# Minibinder mutations against a BolA family transcriptional regulator

The target is a BolA family transcriptional regulator, or possibly one domain of it. Its modelled binding site combines a helical surface, neighbouring strands and several loops.

Target sequence: MEYATRMRRKLTDALAPERLDIQDDSGRHAGHGGAHPEGETHFHVTIVSAAFAGKSRVERQRLVYDLLAQEMAERVHALGLTTLAPEEAR

Starting 93-residue minibinder: RTIAEELLEGGYSEEDLAYILYRIGQKDPDLALEVLRRADNANDLAIYLAFRVEYKGAEDPQNFLDILEALGLEDPDAQEAIEVLKEYVKAHQ

Computed backbone of the complex, before any changes:
């Protein structure tokens, strides 16, 4: 839970999201080479934030990846994103 | 079934398939290109792949640029992702 908690805090502080869902998908990758015994290597994150309004898919992904660069360098191997402006989530 | 078909039919999420393509592309760029040519979501995969190279590095990042340019992707977001990769390659030559 350490990395999920860190990511939740960083994303909340930077993006003030209306919705933030962090799913740890690491259990699907259990096995040799790619898994960590304690998990937290594969996430899908869904973010609804006004901060995404007017931004392209690439701009949104860069913003999130830059915010979480430390976590991606340390433990997170795969970070899938769903990034929506509030009007896109309705 | 080919290996490319097995990967596409394996039920992987986009970010997981992009991770697999990142690993494959470092060693077998022709297979990675074959998978991407057949993928319905090649534009999204290209975006994830370009960012993975930028954030995780690559031994020969030109391989990934060559792969993505060979696809002829016309989607503006995918084209923007290719520019991200071009900048990475220039910075690490």
């Amino acid at each position: 839970m350490e990395y999920a908690t860190r990511m939740r805090r960083k994303l909340t502080d930077a993006l003030a999201p209306e919705r933030l869902d962090i799913q740890d998908d690491s259990g699907r990758h259990a096995g040799h080479g790619g898994a960590h015994p304690e998990g937290e290597t594969h996430f899908h994150v869904t973010i609804v934030s006004a901060a995404f309004a007017g931004k392209s898919r690439v701009e949104r992904q860069r913003l999130v990846y830059d915010l979480l660069a430390q976590e991606m360098a340390e433990r997170v191997h795969a970070l899938g994103l769903t990034t929506l402006a509030p009007e896109e989530a309705r | 079934r080919t290996i490319a078909e097995e990967l596409l039919e394996g039920g992987y999420s986009e970010e997981d398939l992009a991770y697999i393509l990142y690993r494959i592309g470092q060693k077998d760029p022709d297979l990675a290109l074959e998978v991407l040519r057949r993928a319905d979501n090649a534009n999204d995969l290209a975006i994830y792949l370009a960012f993975r190279v930028e954030y995780k590095g690559a031994e020969d990042p030109q391989n990934f640029l060559d792969i993505l340019e060979a696809l002829g992707l016309e989607d503006p977001d995918a084209q923007e992702a290719i520019e991200v990769l071009k900048e990475y390659v220039k910075a690490h030559q």

The target's R57, V58, Q61, R62 and Y65 face binder helix 4, with helix 6 alongside, while its strand residues H44, L79 and G80 meet helix 2. Every structure and outcome here is a prediction, with no binding measurements behind it.

## Trial 1: E15→F

E15→F in binder helix 2 makes a poorer predicted binder than the start. The glutamate hydrogen-bonds to target H44 and rests against L79 and G80, despite the nearby negative D25. Phenylalanine cannot form that bond, a possible cause, though its placement is too uncertain to interpret.

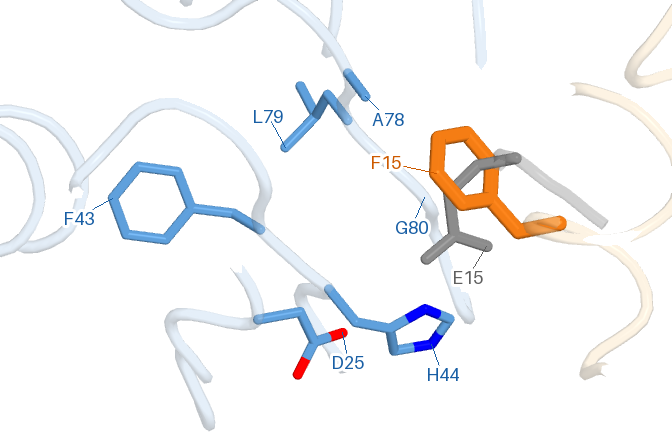
E15→F near target D25, H44, L79 and G80, with the old side chain gray, the new one orange and target residues blue. Here and below, any dashes link polar atoms that lie close in one sampled model; some don't hold up in repeat predictions, and the text doesn't count them.

## Trial 2: A81→L

A81→L in helix 6 is predicted to be neutral. Leucine packs against target V58, which alanine only grazes, but binder E80 loses its contacts with target S56 and V58. The gain and losses may cancel.

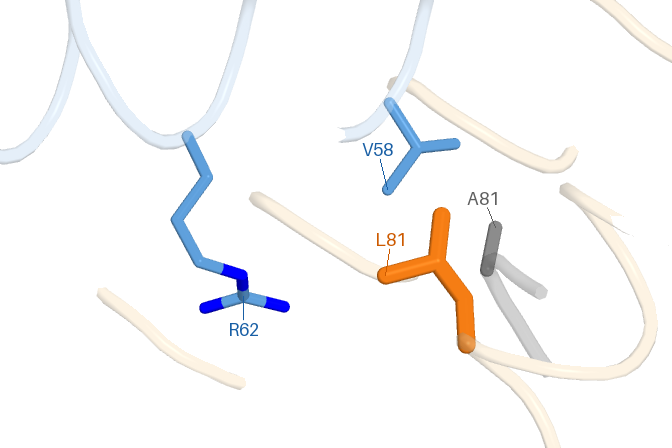
A81→L beside target V58 and R62.

## Trial 3: I47→Y

With I47→Y in helix 4, predicted affinity falls. Tyrosine keeps isoleucine's packing against target R57 and V58 and adds hydrogen bonds to Q61 and the R57 backbone. However, binder D44, Y48 and F51 each lose packing, suggesting that the ring crowds its neighbours.

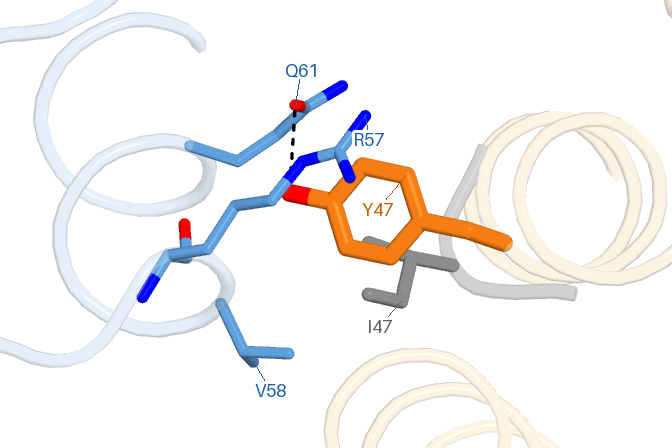
I47→Y with target R57, V58 and Q61.

## Trial 4: Y19→F

Y19→F in helix 2 leaves predicted affinity about the same. Tyrosine only brushes target H42 and H77, and phenylalanine makes no lasting contact, so the hydroxyl seems dispensable here.

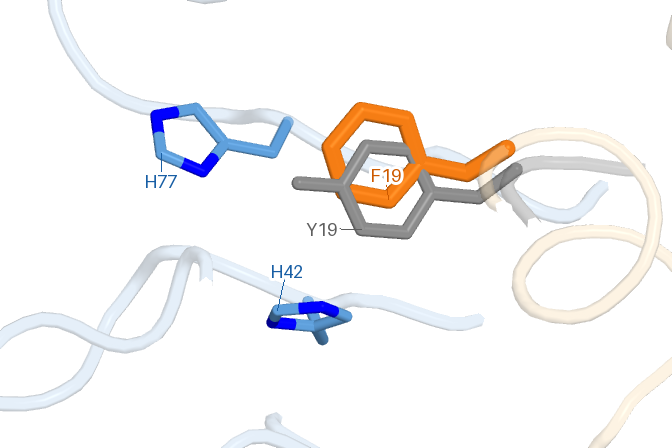
Y19→F near target H42 and H77.

## Trial 5: Y48→D

Y48→D in helix 4 is predicted to be deleterious. Tyrosine lies against target Q61 and G80 and hydrogen-bonds to the L81 backbone. Aspartate hardly reaches Q61 and is probably too short, even with a new salt bridge from binder E14 to target R57.

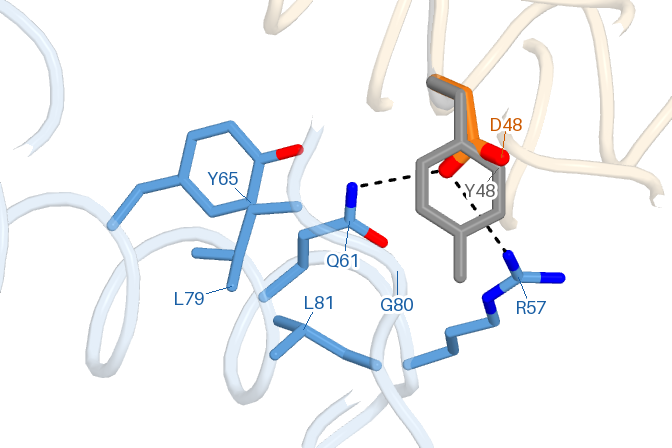
Y48→D among target Q61, G80 and L81.

## Trial 6: E54→Y

E54→Y in helix 4 matches the start in silico. Glutamate's salt bridge to target R62 gives way to a hydrogen bond and packing against the same arginine, apparently a fair exchange.

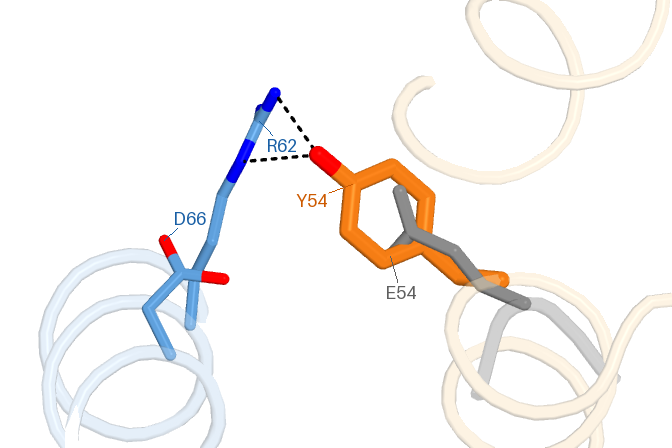
E54→Y beside target R62 and D66.

## Trial 7: I47→P

Predicted affinity holds steady with I47→P. Proline keeps the contact with target V58 but loses R57, which gains a backbone hydrogen bond with binder D44. Although proline often disrupts helices, its compact, nonpolar ring seems tolerated here.

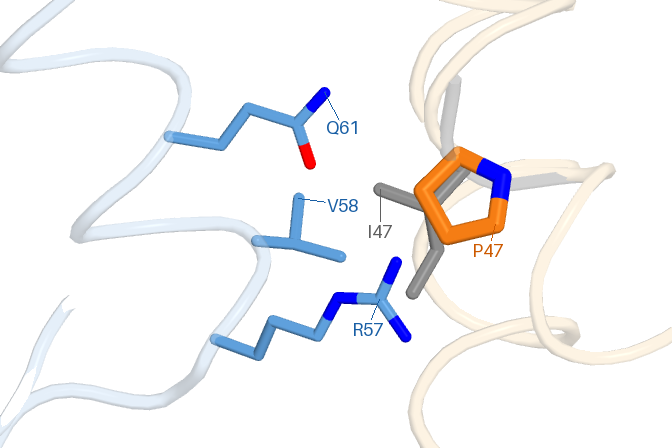
I47→P with target R57, V58 and Q61.

## Trial 8: V84→E

With V84→E in helix 6, predicted affinity rises sharply. Valine only skims target V58 and R62, whereas the longer, negative glutamate forms a salt bridge with R62. Binder Y55 also gains a hydrogen bond to that arginine.

An arginine can serve several polar partners at once, and satisfying it plausibly outweighs the contacts lost with target R57, V58 and the D66 backbone. This variant becomes the best design so far.

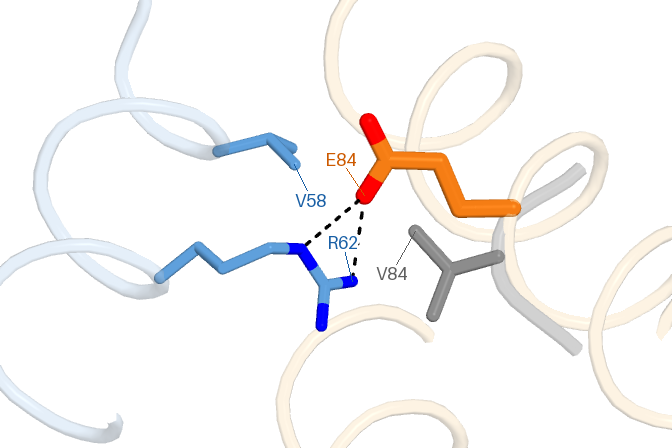
V84→E beside target V58 and R62.

## Trial 9: S13→P

Adding S13→P, in a binder loop, gives a better predicted binder. Serine scarcely meets target R28, and proline only grazes R28 and H29, so direct contact explains little. Proline may stiffen the loop ahead of helix 2.

Elsewhere, binder Y19 and R52 settle against target H77 and R52 bonds to the target V76 backbone, while binder K56 and D77 each lose a contact. P13 is carried forward with E84.

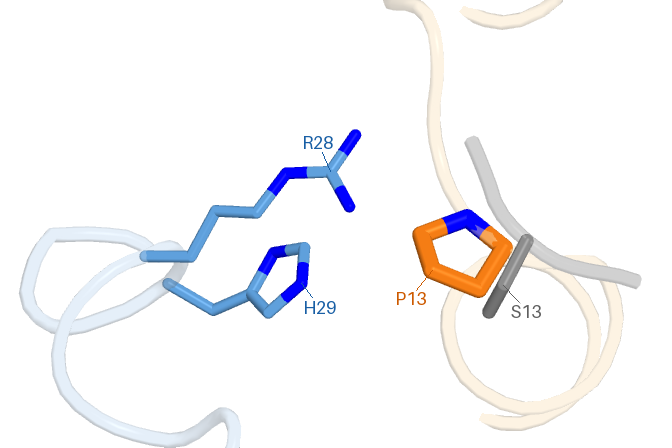
S13→P near target R28 and H29.

## Trial 10: E14→S

E14→S in helix 2 is predicted to be neutral against the best design so far. Neither side chain holds a stable contact with the target, which fits a peripheral position.

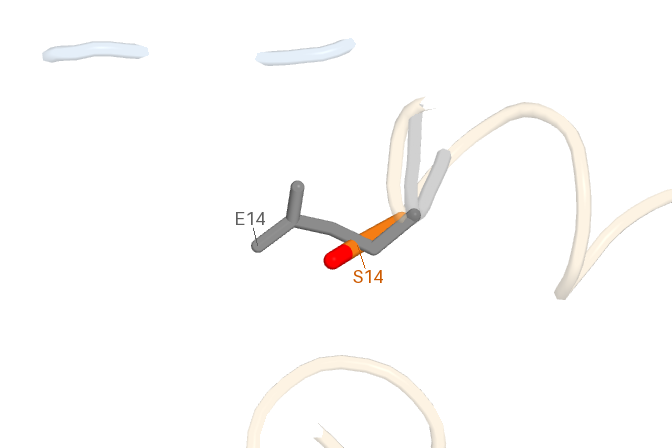
E14→S, with no target residue close enough to draw.

## Trial 11: E54→W

E54→W underperforms by a wide margin in silico. Tryptophan lies against target R62 without the salt bridge, and binder E15 loses its hydrogen bond to target H44. Glutamate and tyrosine both offer R62 an oxygen, so its absence may matter, although tyrosine is tested in a design lacking E84 and P13.

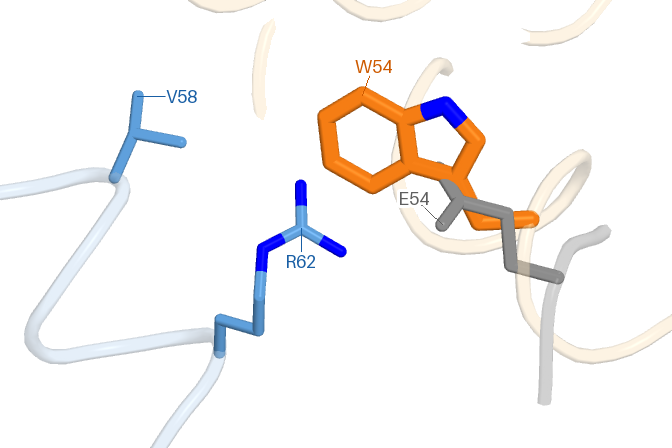
E54→W with target V58 and R62.

## Trial 12: R23→F

R23→F in helix 2 gives a comparable predicted binder. Arginine just brushes the target loop at G33 and G34, and phenylalanine finds no consistent partner, so little seems to be at stake.

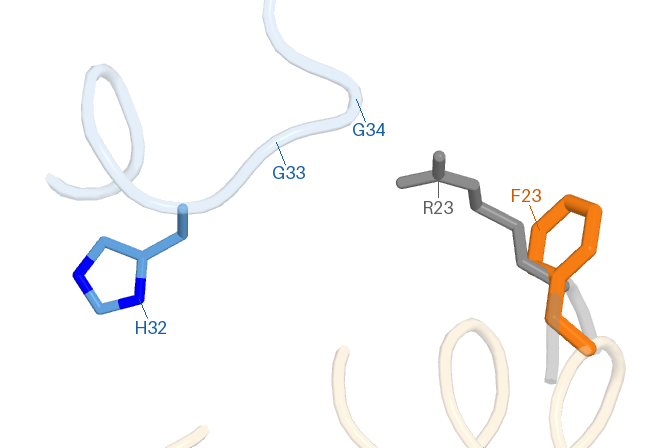
R23→F near target H32, G33 and G34.

## Trial 13: D44→E

After D44→E in helix 4, predicted affinity is essentially unchanged. Both acids form a salt bridge with target R57, whose flexibility probably accommodates the extra length.

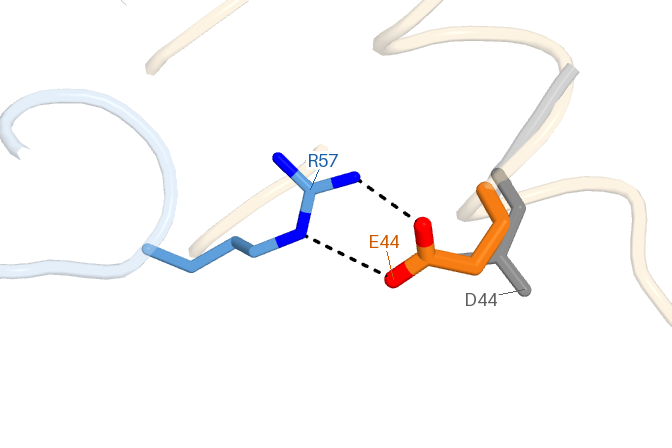
D44→E beside target R57.

## Trial 14: D16→T

D16→T in helix 2 is predicted to be neutral. Threonine keeps aspartate's packing against target H42 but loses its hydrogen bond and packing with H29. A new bond from binder Y12 to target H32 may compensate.

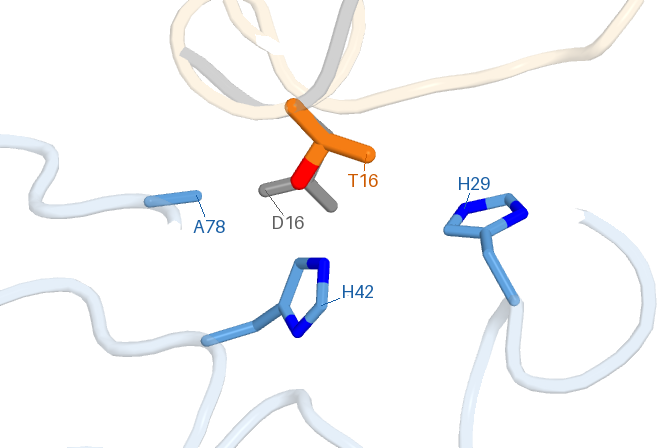
D16→T with target H29, H42 and A78.

## Trial 15: Y48→Q

Y48→Q yields a poorer predicted binder. Glutamine hydrogen-bonds to target Q61 and Y65, but gives up the packing against Q61 and G80 and the bond to the L81 backbone. As with aspartate, a smaller polar group seems unable to replace tyrosine's ring and reach.

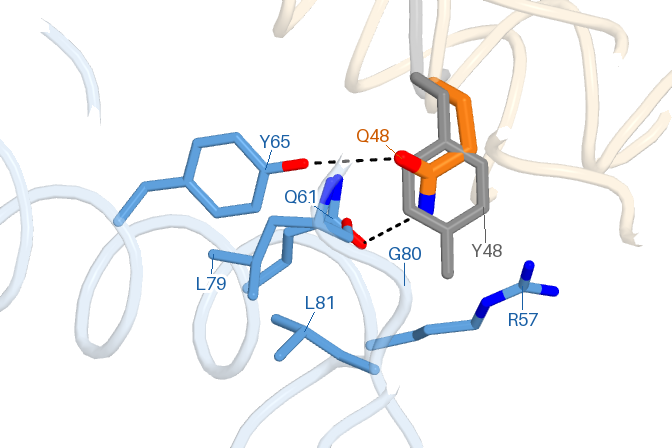
Y48→Q among target Q61, Y65, G80 and L81.

## Trial 16: I47→D

Predicted affinity falls steeply with I47→D. Aspartate trades isoleucine's packing against target R57 for a salt bridge, so the contacts alone do not explain the drop. Partly burying a charge near binder D44, another acid, may cost more than the bridge returns.

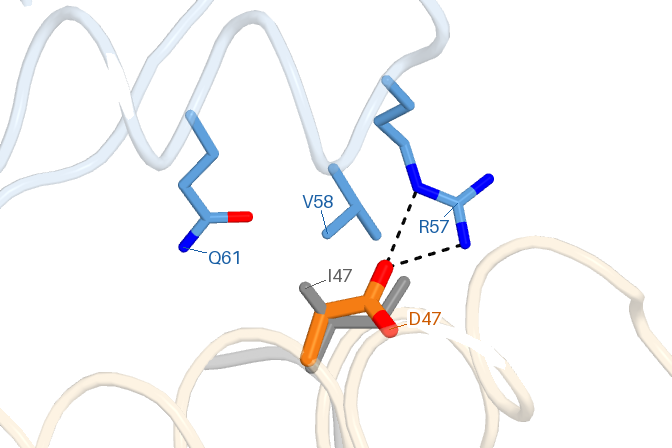
I47→D with target R57, V58 and Q61.

## Trial 17: R52→Q

R52→Q in helix 4 outperforms the best design so far in silico. Arginine rests against target M72 and H77 and bonds to the V76 and H77 backbones, while glutamine keeps only the H77 bond.

Binder K56 now bonds to the target M72 and V76 backbones and packs against H77. The smaller, neutral glutamine may give this lysine room and relieve repulsion between positive neighbours. The mutation is kept.

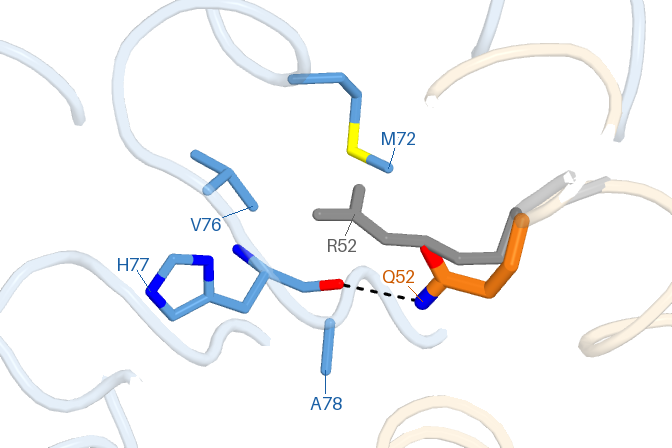
R52→Q near target M72, V76 and H77.

## The final design

The overall best combines V84→E, S13→P and R52→Q. It is a far better predicted binder than the start, with a confidently modelled interface.

Final sequence: RTIAEELLEGGYPEEDLAYILYRIGQKDPDLALEVLRRADNANDLAIYLAFQVEYKGAEDPQNFLDILEALGLEDPDAQEAIEELKEYVKAHQ

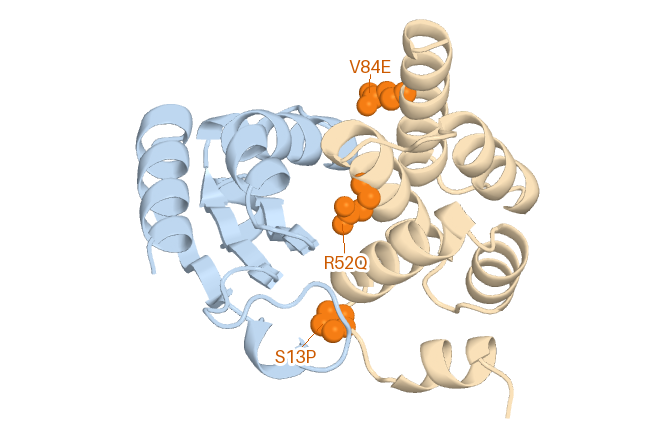
The final complex, with the target pale blue, the binder pale orange and side chains that differ from the start as orange spheres.

## What this target wants from a binder

The predictions favor oxygen-bearing partners around target R62: binder E84, Y55 and E54, with tyrosine tolerated at 54 in the starting design. Target R57 pairs about equally well with either acid at binder position 44.

Helix 4 carries most of the modelled interface. The predictions favor tyrosine at 48, a compact nonpolar residue at 47, and glutamine over arginine at 52, next to K56. Binder F51 covers target V58, Q61, R62 and Y65, though no trial varies it. Outside this helix, they favor proline at binder position 13 and keeping E15 against target H44.

The choices predicted to weaken binding are tyrosine or aspartate at 47, smaller polar residues at 48, tryptophan at 54 and phenylalanine at 15. Several of these add hydrogen bonds or salt bridges, so weigh each new contact against what it displaces.